Scientist: The target is glucokinase from Alphaproteobacteria: MSFSKNTKSFAYPVLVADIGGTNARFALVDDAEAPTRMCGKTATADHPDISSAIREVVLPETDPKPRTAIIAVAGPVTGDRIPLTNAAWVIEPLKMIADLGLDEVIVLNDFEAQALALPGYSGSDIEQVGSGTIREESAKFVLGPGTGLGAAAMIYAAQTWVPVPGEGGHVELGPVTPEDVAIWPHIELVGGRLGAEQILSGTGLPRLARGVAAYMGADRDFTTAASITTAAEENDPVAVKTLEVFARALGRVAGDFALAVLARGGVYLTGGVTSRITRFLTDGGFRAAFEAKAPHEALMAKIPTFIVRHPDPALEGLASFARAPEAFAVDMQGRQWTAGTASGAS

The starting binder is: RRKRTREELLEEVKEKFKELNEAGELGDEEAEEDAIRDLADAIQEAISEIDDPEEIDELAEEIREVLGNDALKDYGDYIIKYALERKR

Folding the sequences together gives this model.
């Protein structure tokens, strides 16, 4: 009973929630065919706990009330108490069950939730960068530079989609091109190393820019990601070079993950930084770096890369799971709480 | 719910863009990420609530003018396209 494939369906409506440090966003799935119905956003600081937020934001929007809540959080899901890094909330699924009269609570990682959305994307949900074609029923990968670098795989096996959460944003990221080799020594290490997230993120962009400025001998200091993207629009040479290096490094990391899981179903870019650098993702440097995986250039050329344009990928992933749990095999061990099993356990 | 006027919808987009710029000036990466999502939501709601195709086109152009030369101009264009495709 540790995988969702053994679950036939949920009682609808199903509550889905994307819980960040500062804000929580809620939606409802009214039945197996229903589109995601947004209930709204609230600041975590405005409520003592998630049950209070759900009472205010969700419960007025529905009758009957949800019996199942599926929640995405940033970070690992371990134990019956799940503290949030940047908020006072502690997610306590058994307390939620008691407080709200739920039958069931499921808690997933936020990029695992984003992976759950990948099979359902179509049309305007995604923008393709470069060549390649989605191979049906094949592995997919989601990678998202934002405040950090999120990463997850989606594997197809035994006629089932299997999300694979992980901390791929923390892999090592080294130089490749001669220019990279010249720049990298100027980039500040974090914790004695240089992980992908320390470059490929909103907090990583100023760090990269300092390294680029030092390489160029320029007296330029960017303290925010927004200042870099703004300056690049004005053709600041340090800002432009920074975003070029960022984009090709992102392509290199995306290609490494595509090789690792054989992502013939595509690699999907999410995250707020992606939204701000579209010009640099679409000018050729990102895609060239993705494909530059000798001796496998021909394989990489067939694998499509996408920018995800859906505004709420994690909520959409949870909703996709709620609509058709039998299509997925989510590892539920230590991440599912039920009213009935809690009362009968010894 | 009562449909908002075109002016009310555009004002919501302007407010979310202002909040995004404020977050960017402070370097608050979490607030900036959330504000990008709020801006996208406001754009989608604005497009979805207007039925007249000519009015939709005018609103879309007004939204592009709000974003102006901001780094998010390309993102805004794609969110408008996303919202238009969902409406059909």
């Amino acid at each position: 009973m540790s995988f969702s494939k053994n679950t036939k369906s949920f009682a609808y409506p199903v509550l889905v929630a994307d819980i960040g440090g500062t804000n929580a966003r809620f939606a409802l799935v009214d039945d197996a065919e229903a589109p995601t119905r947004m209930c709204g956003k609230t600041a975590t600081a405005d409520h003592p706990d998630i049950s209070s937020a759900i009472r205010e934001v969700v419960l007025p929007e529905t009758d009957p009330k949800p019996r199942t809540a599926i929640i995405a959080v940033a970070g690992p899901v371990t134990g019956d108490r799940i503290p949030l890094t940047n908020a006072a909330w502690v997610i306590e699924p058994l307390k939620m069950i008691a407080d709200l009269g739920l039958d069931e609570v499921i808690v997933l990682n936020d990029f695992e939730a984003q992976a759950l959305a990948l099979p359902g994307y179509s049309g305007s949900d995604i923008e393709q960068v470069g060549s390649g074609t989605i191979r049906e029923e094949s592995a997919k990968f989601v990678l998202g530079p934002g405040t950090g670098l999120g990463a997850a795989a989606m594997i197809y096996a035994a006629q089932t989609w299997v999300p694979v959460p992980g901390e791929g944003g923390h892999v090592e990221l080294g130089p490749v091109t001669p220019e990279d080799v010249a720049i990298w020594p100027h980039i500040e290490l974090v914790g004695g190393r240089l992980g992908a997230e320390q470059i490929l993120s909103g907090t990583g962009l100023p760090r990269l820019a300092r390294g680029v400025a030092a390489y160029m001998g320029a007296d330029r200091d960017f303290t925010t990601a927004a200042s870099i993207t703004t300056a690049a629009e004005e053709n600041d040479p340090v800002a432009v070079k920074t975003l070029e290096v960022f984009a090709r490094a992102l392509g290199r990391v995306a290609g490494d993950f595509a090789l690792a899981v054989l992502a013939r179903g595509g690699v999907y870019l999410t995250g707020g930084v992606t939204s701000r650098i579209t010009r640099f993702l679409t000018d050729g440097g990102f895609r060239a770096a993705f494909e530059a995986k000798a001796p496998h250039e021909a394989l990489m050329a067939k694998i499509p890369t996408f920018i995800v344009r859906h505004p709420d990928p994690a909520l959409e992933g949870l909703a996709s799971f709620a609509r058709a749990p039998e299509a997925f095999a989510v590892d539920m061990q230590g991440r599912q709480w039920t009213a009935g099993t809690a009362s009968g356990a010894s | 719910r009562r449909k908002r006027t075109r002016e009310e919808l555009l004002e919501e987009v302007k407010e979310k863009f202002k909040e995004l710029n404020e977050a960017g000036e402070l370097g608050d990466e979490e607030a900036e990420e959330d504000a990008i999502r709020d801006l996208a939501d406001a754009i989608q709601e604005a497009i979805s609530e207007i039925d007249d195709p000519e009015e939709i086109d005018e609103l879309a152009e007004e939204i592009r003018e709000v974003l102006g030369n901001d780094a998010l101009k390309d993102y805004g264009d794609y969110i408008i396209k996303y919202a238009l495709e969902r409406k059909r």

All structures and effects on binding here are computed predictions, presumably reasonable guesses, but not measurements.

What does Arg37Pro do in the binder's second helix?

Colleague: It is predicted to weaken binding. Arginine forms salt bridges with target Asp18 and Asp312, while proline keeps only the packing against target Arg25. Binder Asp34 also loses its bridge to that arginine. Lost charge pairing probably matters, and proline may distort the helix.

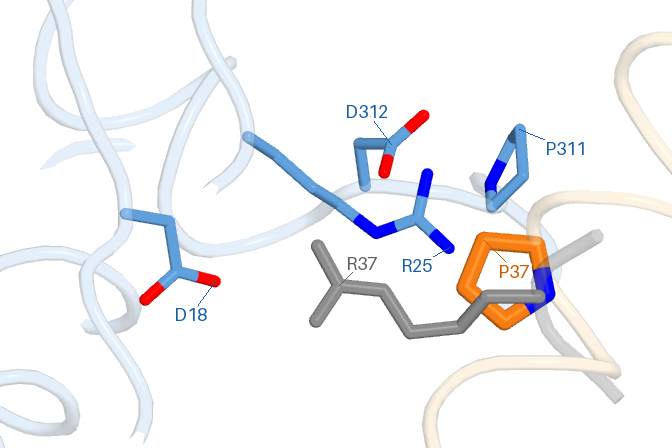
Arg37Pro near target Asp18, Arg25 and Asp312, with the old side chain gray, the new one orange and target residues blue. Here and below, any dashes link polar atoms that lie close in one sampled model; the text counts only contacts that most of the models share.

Scientist: And Glu29Asp, earlier in that helix?

Colleague: The modelled interface deteriorates. The shorter acid still rests against target Thr147 and Gly202 and gains a hydrogen bond to the Thr203 backbone, but gives up the salt bridge to target Arg276.

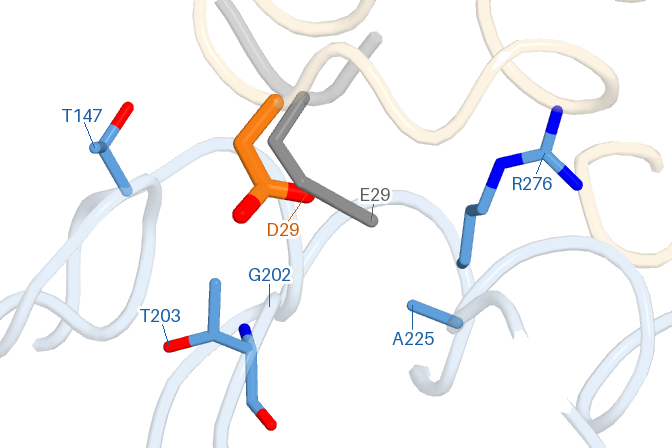
Glu29Asp beside target Thr147, Gly202, Thr203 and Arg276.

Scientist: What about Glu32Asp, Asp34Trp, Arg37Tyr and Ala40Val together, all in helix 2?

Colleague: The predicted effect is strongly negative. Originally, Glu32 pairs with target Arg276, Asp34 with target Arg25 and Lys41, and Arg37 with the target's aspartates, while Ala40 grazes target Pro311. The mutant cannot be placed reliably, so blaming the exchange of charges for bulky rings is only an inference.

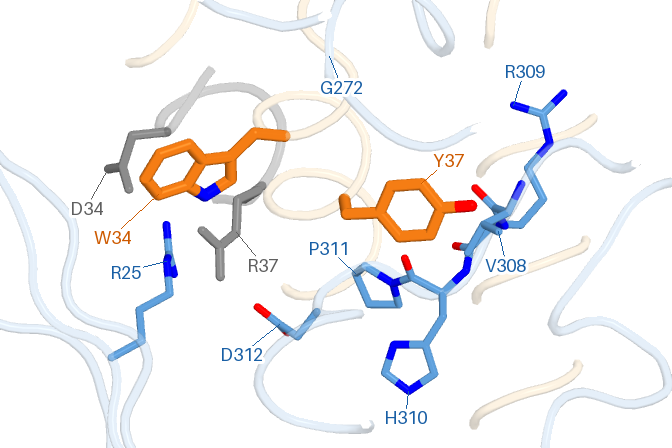
Asp34Trp and Arg37Tyr, overlaid on the earlier pose, near target Arg25, Pro311 and Asp312.

Scientist: How does Glu29Asn fare?

Colleague: It is predicted to strengthen binding and becomes the working design. Asparagine keeps the packing on target Thr147 and Gly202 and hydrogen-bonds to Thr203. Like the similarly sized aspartate, it loses the bridge to target Arg276, which suggests its advantage is being neutral beside these uncharged loop residues.

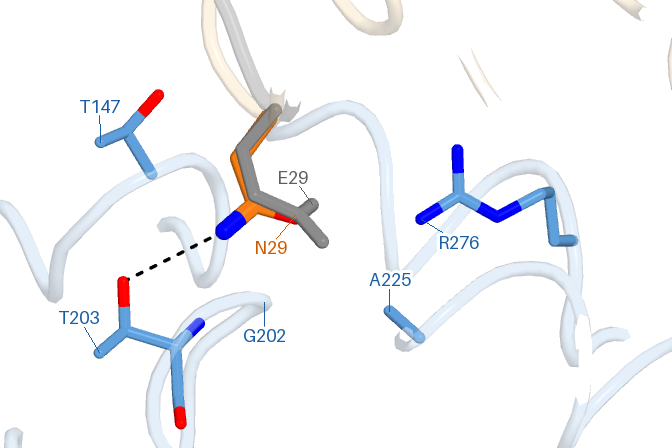
Glu29Asn beside target Thr147, Gly202 and Thr203.

Scientist: Suppose we add Phe17Leu in helix 1, along with Asn29Gly?

Colleague: Predicted binding weakens sharply. Neither residue at 17 makes lasting target contact. Glycine loses asparagine's packing and hydrogen bond, merely brushing target Thr147, and binder Glu33 loses its bond to the target's Gly272 backbone. Glycine could loosen the helix, though Phe17Leu might also disturb the fold.

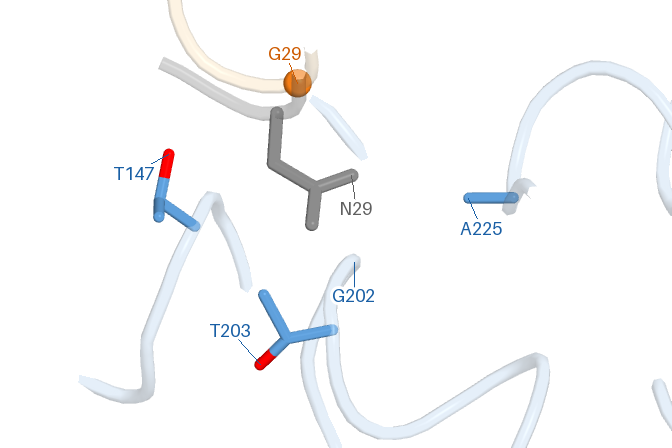
Asn29Gly near target Thr147, Gly202 and Thr203.

Scientist: What happens with Ala71Glu, in the loop before helix 4?

Colleague: This replacement is predicted to impair binding. Alanine lies against target Arg276; glutamate instead touches target Thr229 and Glu233 and pairs with Arg279. Binder Asp34 also loses its bridge to target Lys41. These losses, or the neighboring acid, may outweigh the new pair.

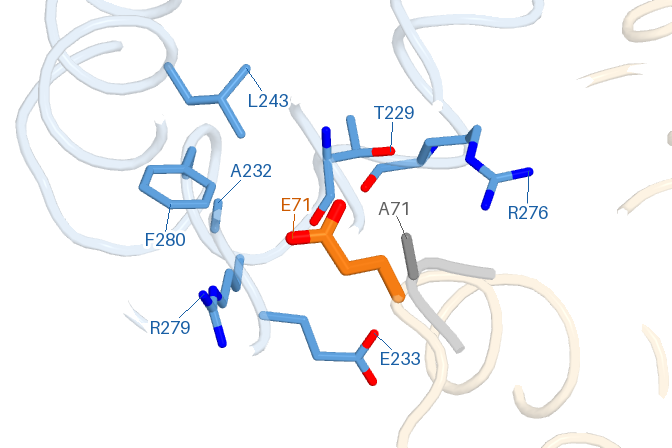
Ala71Glu among target Thr229, Glu233, Arg276 and Arg279.

Scientist: And Asp34Met with Asp74Thr, in helices 2 and 4?

Colleague: The modelled interface deteriorates greatly, leaving no trustworthy placement. In the working design, Asp34 hydrogen-bonds to target Asn23 and pairs with Arg25 and Lys41, while Asp74 leans on target Thr278. Methionine cannot form those salt bridges, a plausible cause, although the replacements are not separated.

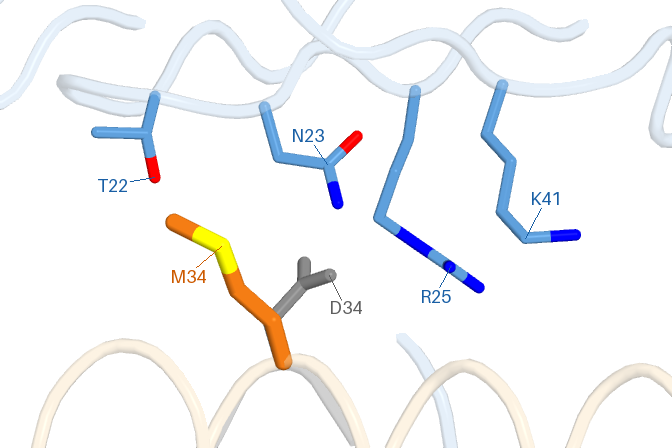
Asp34Met facing target Asn23, Arg25 and Lys41.

Scientist: What if Arg37Pro comes with Tyr78Arg in helix 4?

Colleague: That mutant is predicted to weaken binding greatly. Tyr78 contacts target Glu127 and Arg309; arginine instead forms a salt bridge with Glu127 and a hydrogen bond with target Thr278. But proline again forfeits the bridges to target Asp18 and Asp312, and binder Asp34 loses its own bridges too.

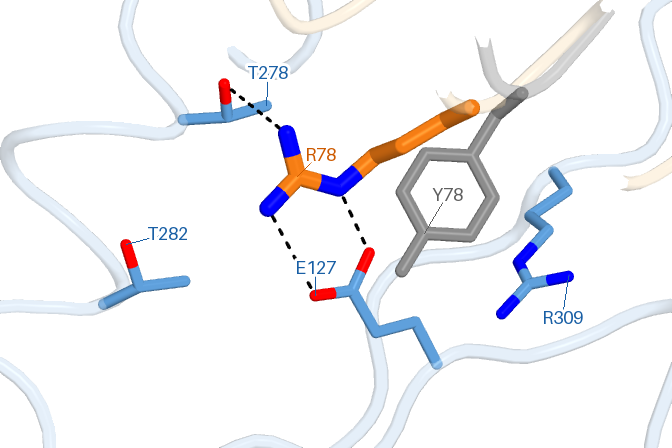
Tyr78Arg near target Glu127, Thr278 and Arg309.

Scientist: How about Leu20Val in helix 1 and Tyr82Trp in helix 4?

Colleague: The modelled interface improves, and both join the working design. Tryptophan retains tyrosine's packing on target His310 and Pro311, extends it to Ser124, and hydrogen-bonds to target Asp125 instead of His310. Val20 only grazes target Arg276. The broader ring may suit these loops, but the gain belongs to the pair.

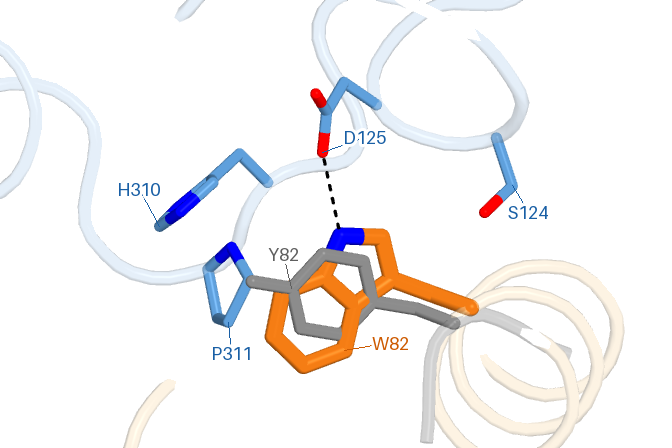
Tyr82Trp among target Ser124, Asp125, His310 and Pro311.

Scientist: What do Lys73His and Glu85Gln do in helix 4?

Colleague: Their predicted effect is negative. Histidine, shorter and mostly neutral, loses lysine's salt bridge to target Glu233. Glutamine preserves glutamate's hydrogen bonds to target Ser124, so the missing bridge seems the likelier explanation.

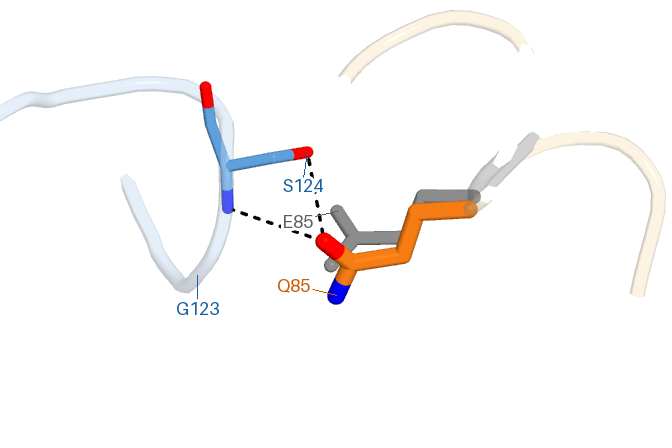
Glu85Gln beside target Gly123 and Ser124.

Scientist: And Ala71Ser, back in the loop?

Colleague: Predicted binding is essentially unchanged, so alanine stays. Serine keeps the packing on target Arg276, adds a hydrogen bond to it and touches target Glu233, while binder Ile36 loses contact with that arginine. These changes may cancel.

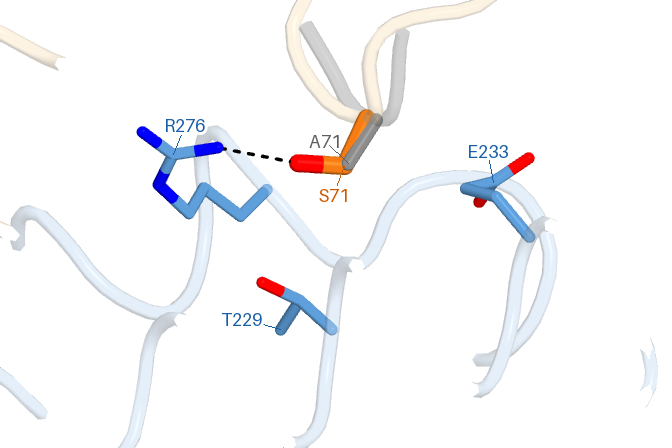
Ala71Ser near target Thr229, Glu233 and Arg276.

Scientist: Suppose Asn69Lys and Ala71Ser in the loop accompany Lys73Arg and Ile79Gln in helix 4?

Colleague: Together they are predicted to improve binding, and all are carried forward. Position 69 still only brushes target Glu233, and Arg73 preserves the bridge to it. Ser71 again bonds to target Arg276. Where isoleucine scarcely reaches target Arg309, Gln79 hydrogen-bonds to its backbone. That bond may help, but its contribution is not isolated.

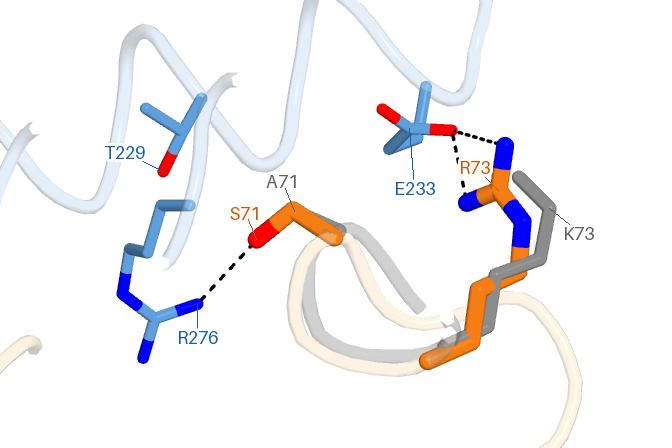
Ala71Ser and Lys73Arg near target Glu233 and Arg276.

Scientist: What about Arg37Lys with Leu72Glu in helix 4?

Colleague: The predicted effect is heavily negative. Lysine keeps the bridge to target Asp18 but not Asp312, which arginine's broader charged group also reaches. Glu72 trades leucine's packing on target Ser275 and Arg276 for a bridge to Arg276, while binder Asp70 and Ser71 lose their polar links to that arginine. Either replacement could be responsible.

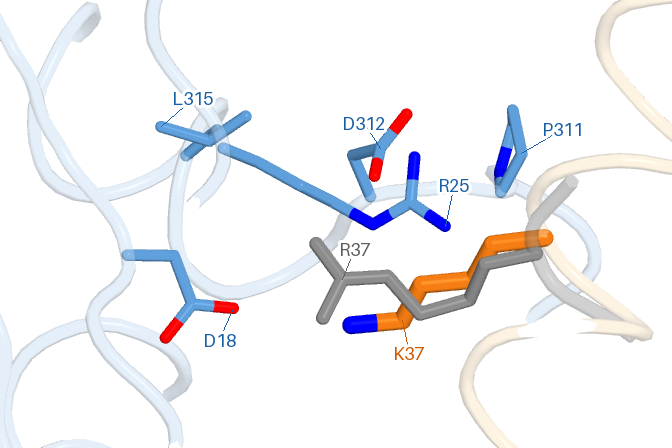
Arg37Lys near target Asp18, Arg25 and Asp312.

Scientist: And Tyr75Val with Tyr78Asp, along helix 4?

Colleague: The modelled interface deteriorates severely. Valine still touches target Ser275. Asp78 pairs with target Arg309 but puts negative charge beside target Glu127, where tyrosine's ring otherwise rests. Binder Arg73 also loses its bridge to target Glu233. Repulsion and reduced aromatic surface may both contribute.

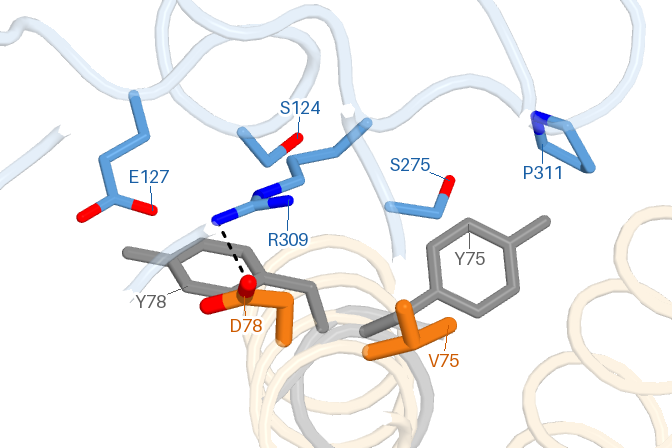
Tyr78Asp and Tyr75Val near target Glu127, Ser275 and Arg309.

Scientist: How does Asn29Gly do alongside Ser71Phe?

Colleague: It is predicted to impair binding greatly, and no dependable bound arrangement emerges. Glycine removes the side chain resting on target Thr147 and Gly202. Phenylalanine lacks serine's hydroxyl for bonding to target Arg276 and might crowd the loop.

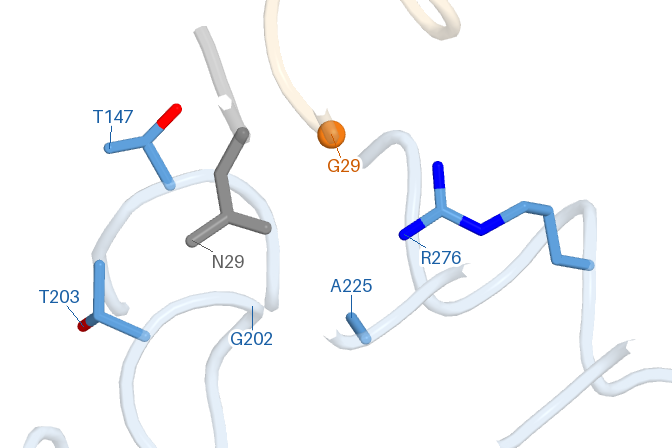
Asn29Gly beside target Thr147, Gly202 and Arg276.

Scientist: What follows from Arg37Ala, Asp74Ile, Tyr78Ser and Glu85Pro?

Colleague: Predicted binding weakens drastically, with the pose too uncertain to assign new contacts. The mutant removes Arg37's charge and changes the side chains meeting target Thr278, Glu127, Arg309 and Ser124. Proline may also disrupt helix 4.

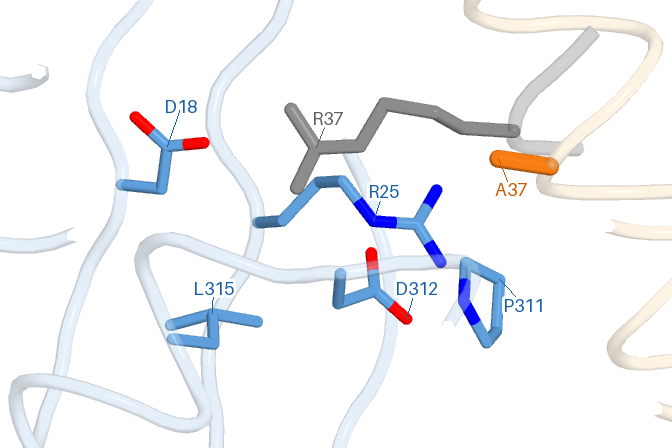
Arg37Ala near target Asp18, Arg25 and Asp312.

Scientist: Which design comes out best overall?

Colleague: The working design carrying Leu20Val, Glu29Asn, Asn69Lys, Ala71Ser, Lys73Arg, Ile79Gln and Tyr82Trp. Its interface is confidently modelled, and its predicted binding is far better than the starting binder's. Its sequence is: RRKRTREELLEEVKEKFKEVNEAGELGDNEAEEDAIRDLADAIQEAISEIDDPEEIDELAEEIREVLGKDSLRDYGDYQIKWALERKR

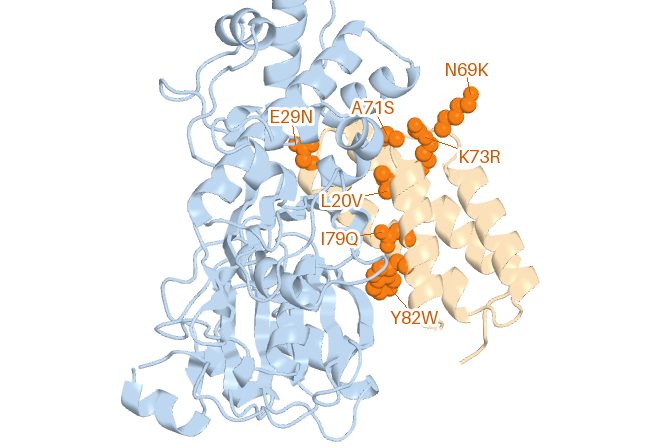
The final complex, with the target pale blue, the binder pale orange and side chains that differ from the start as orange spheres.

Scientist: So what does this target want from a binder?

Colleague: On helix 2, the predictions favor matched charges: arginine at 37 for target Asp18 and Asp312, acids at 34 and 38 for target Arg25 and Lys41, and an acid at 32 for target Arg276. Position 29 prefers neutral asparagine to either acid.

In the loop and helix 4, they favor a small residue at 71, leucine at 72, a positive charge at 73 facing target Glu233, tyrosines at 75 and 78, glutamine at 79 for the target's Arg309 backbone, and tryptophan at 82 against target Ser124 and Asp125. Most of these preferences rest on combined replacements or contacts alone, so they are tentative.

The predictions argue against proline or glycine at the helical contacts tested, an acid beside target Glu127, and giving up established packing merely to gain a salt bridge.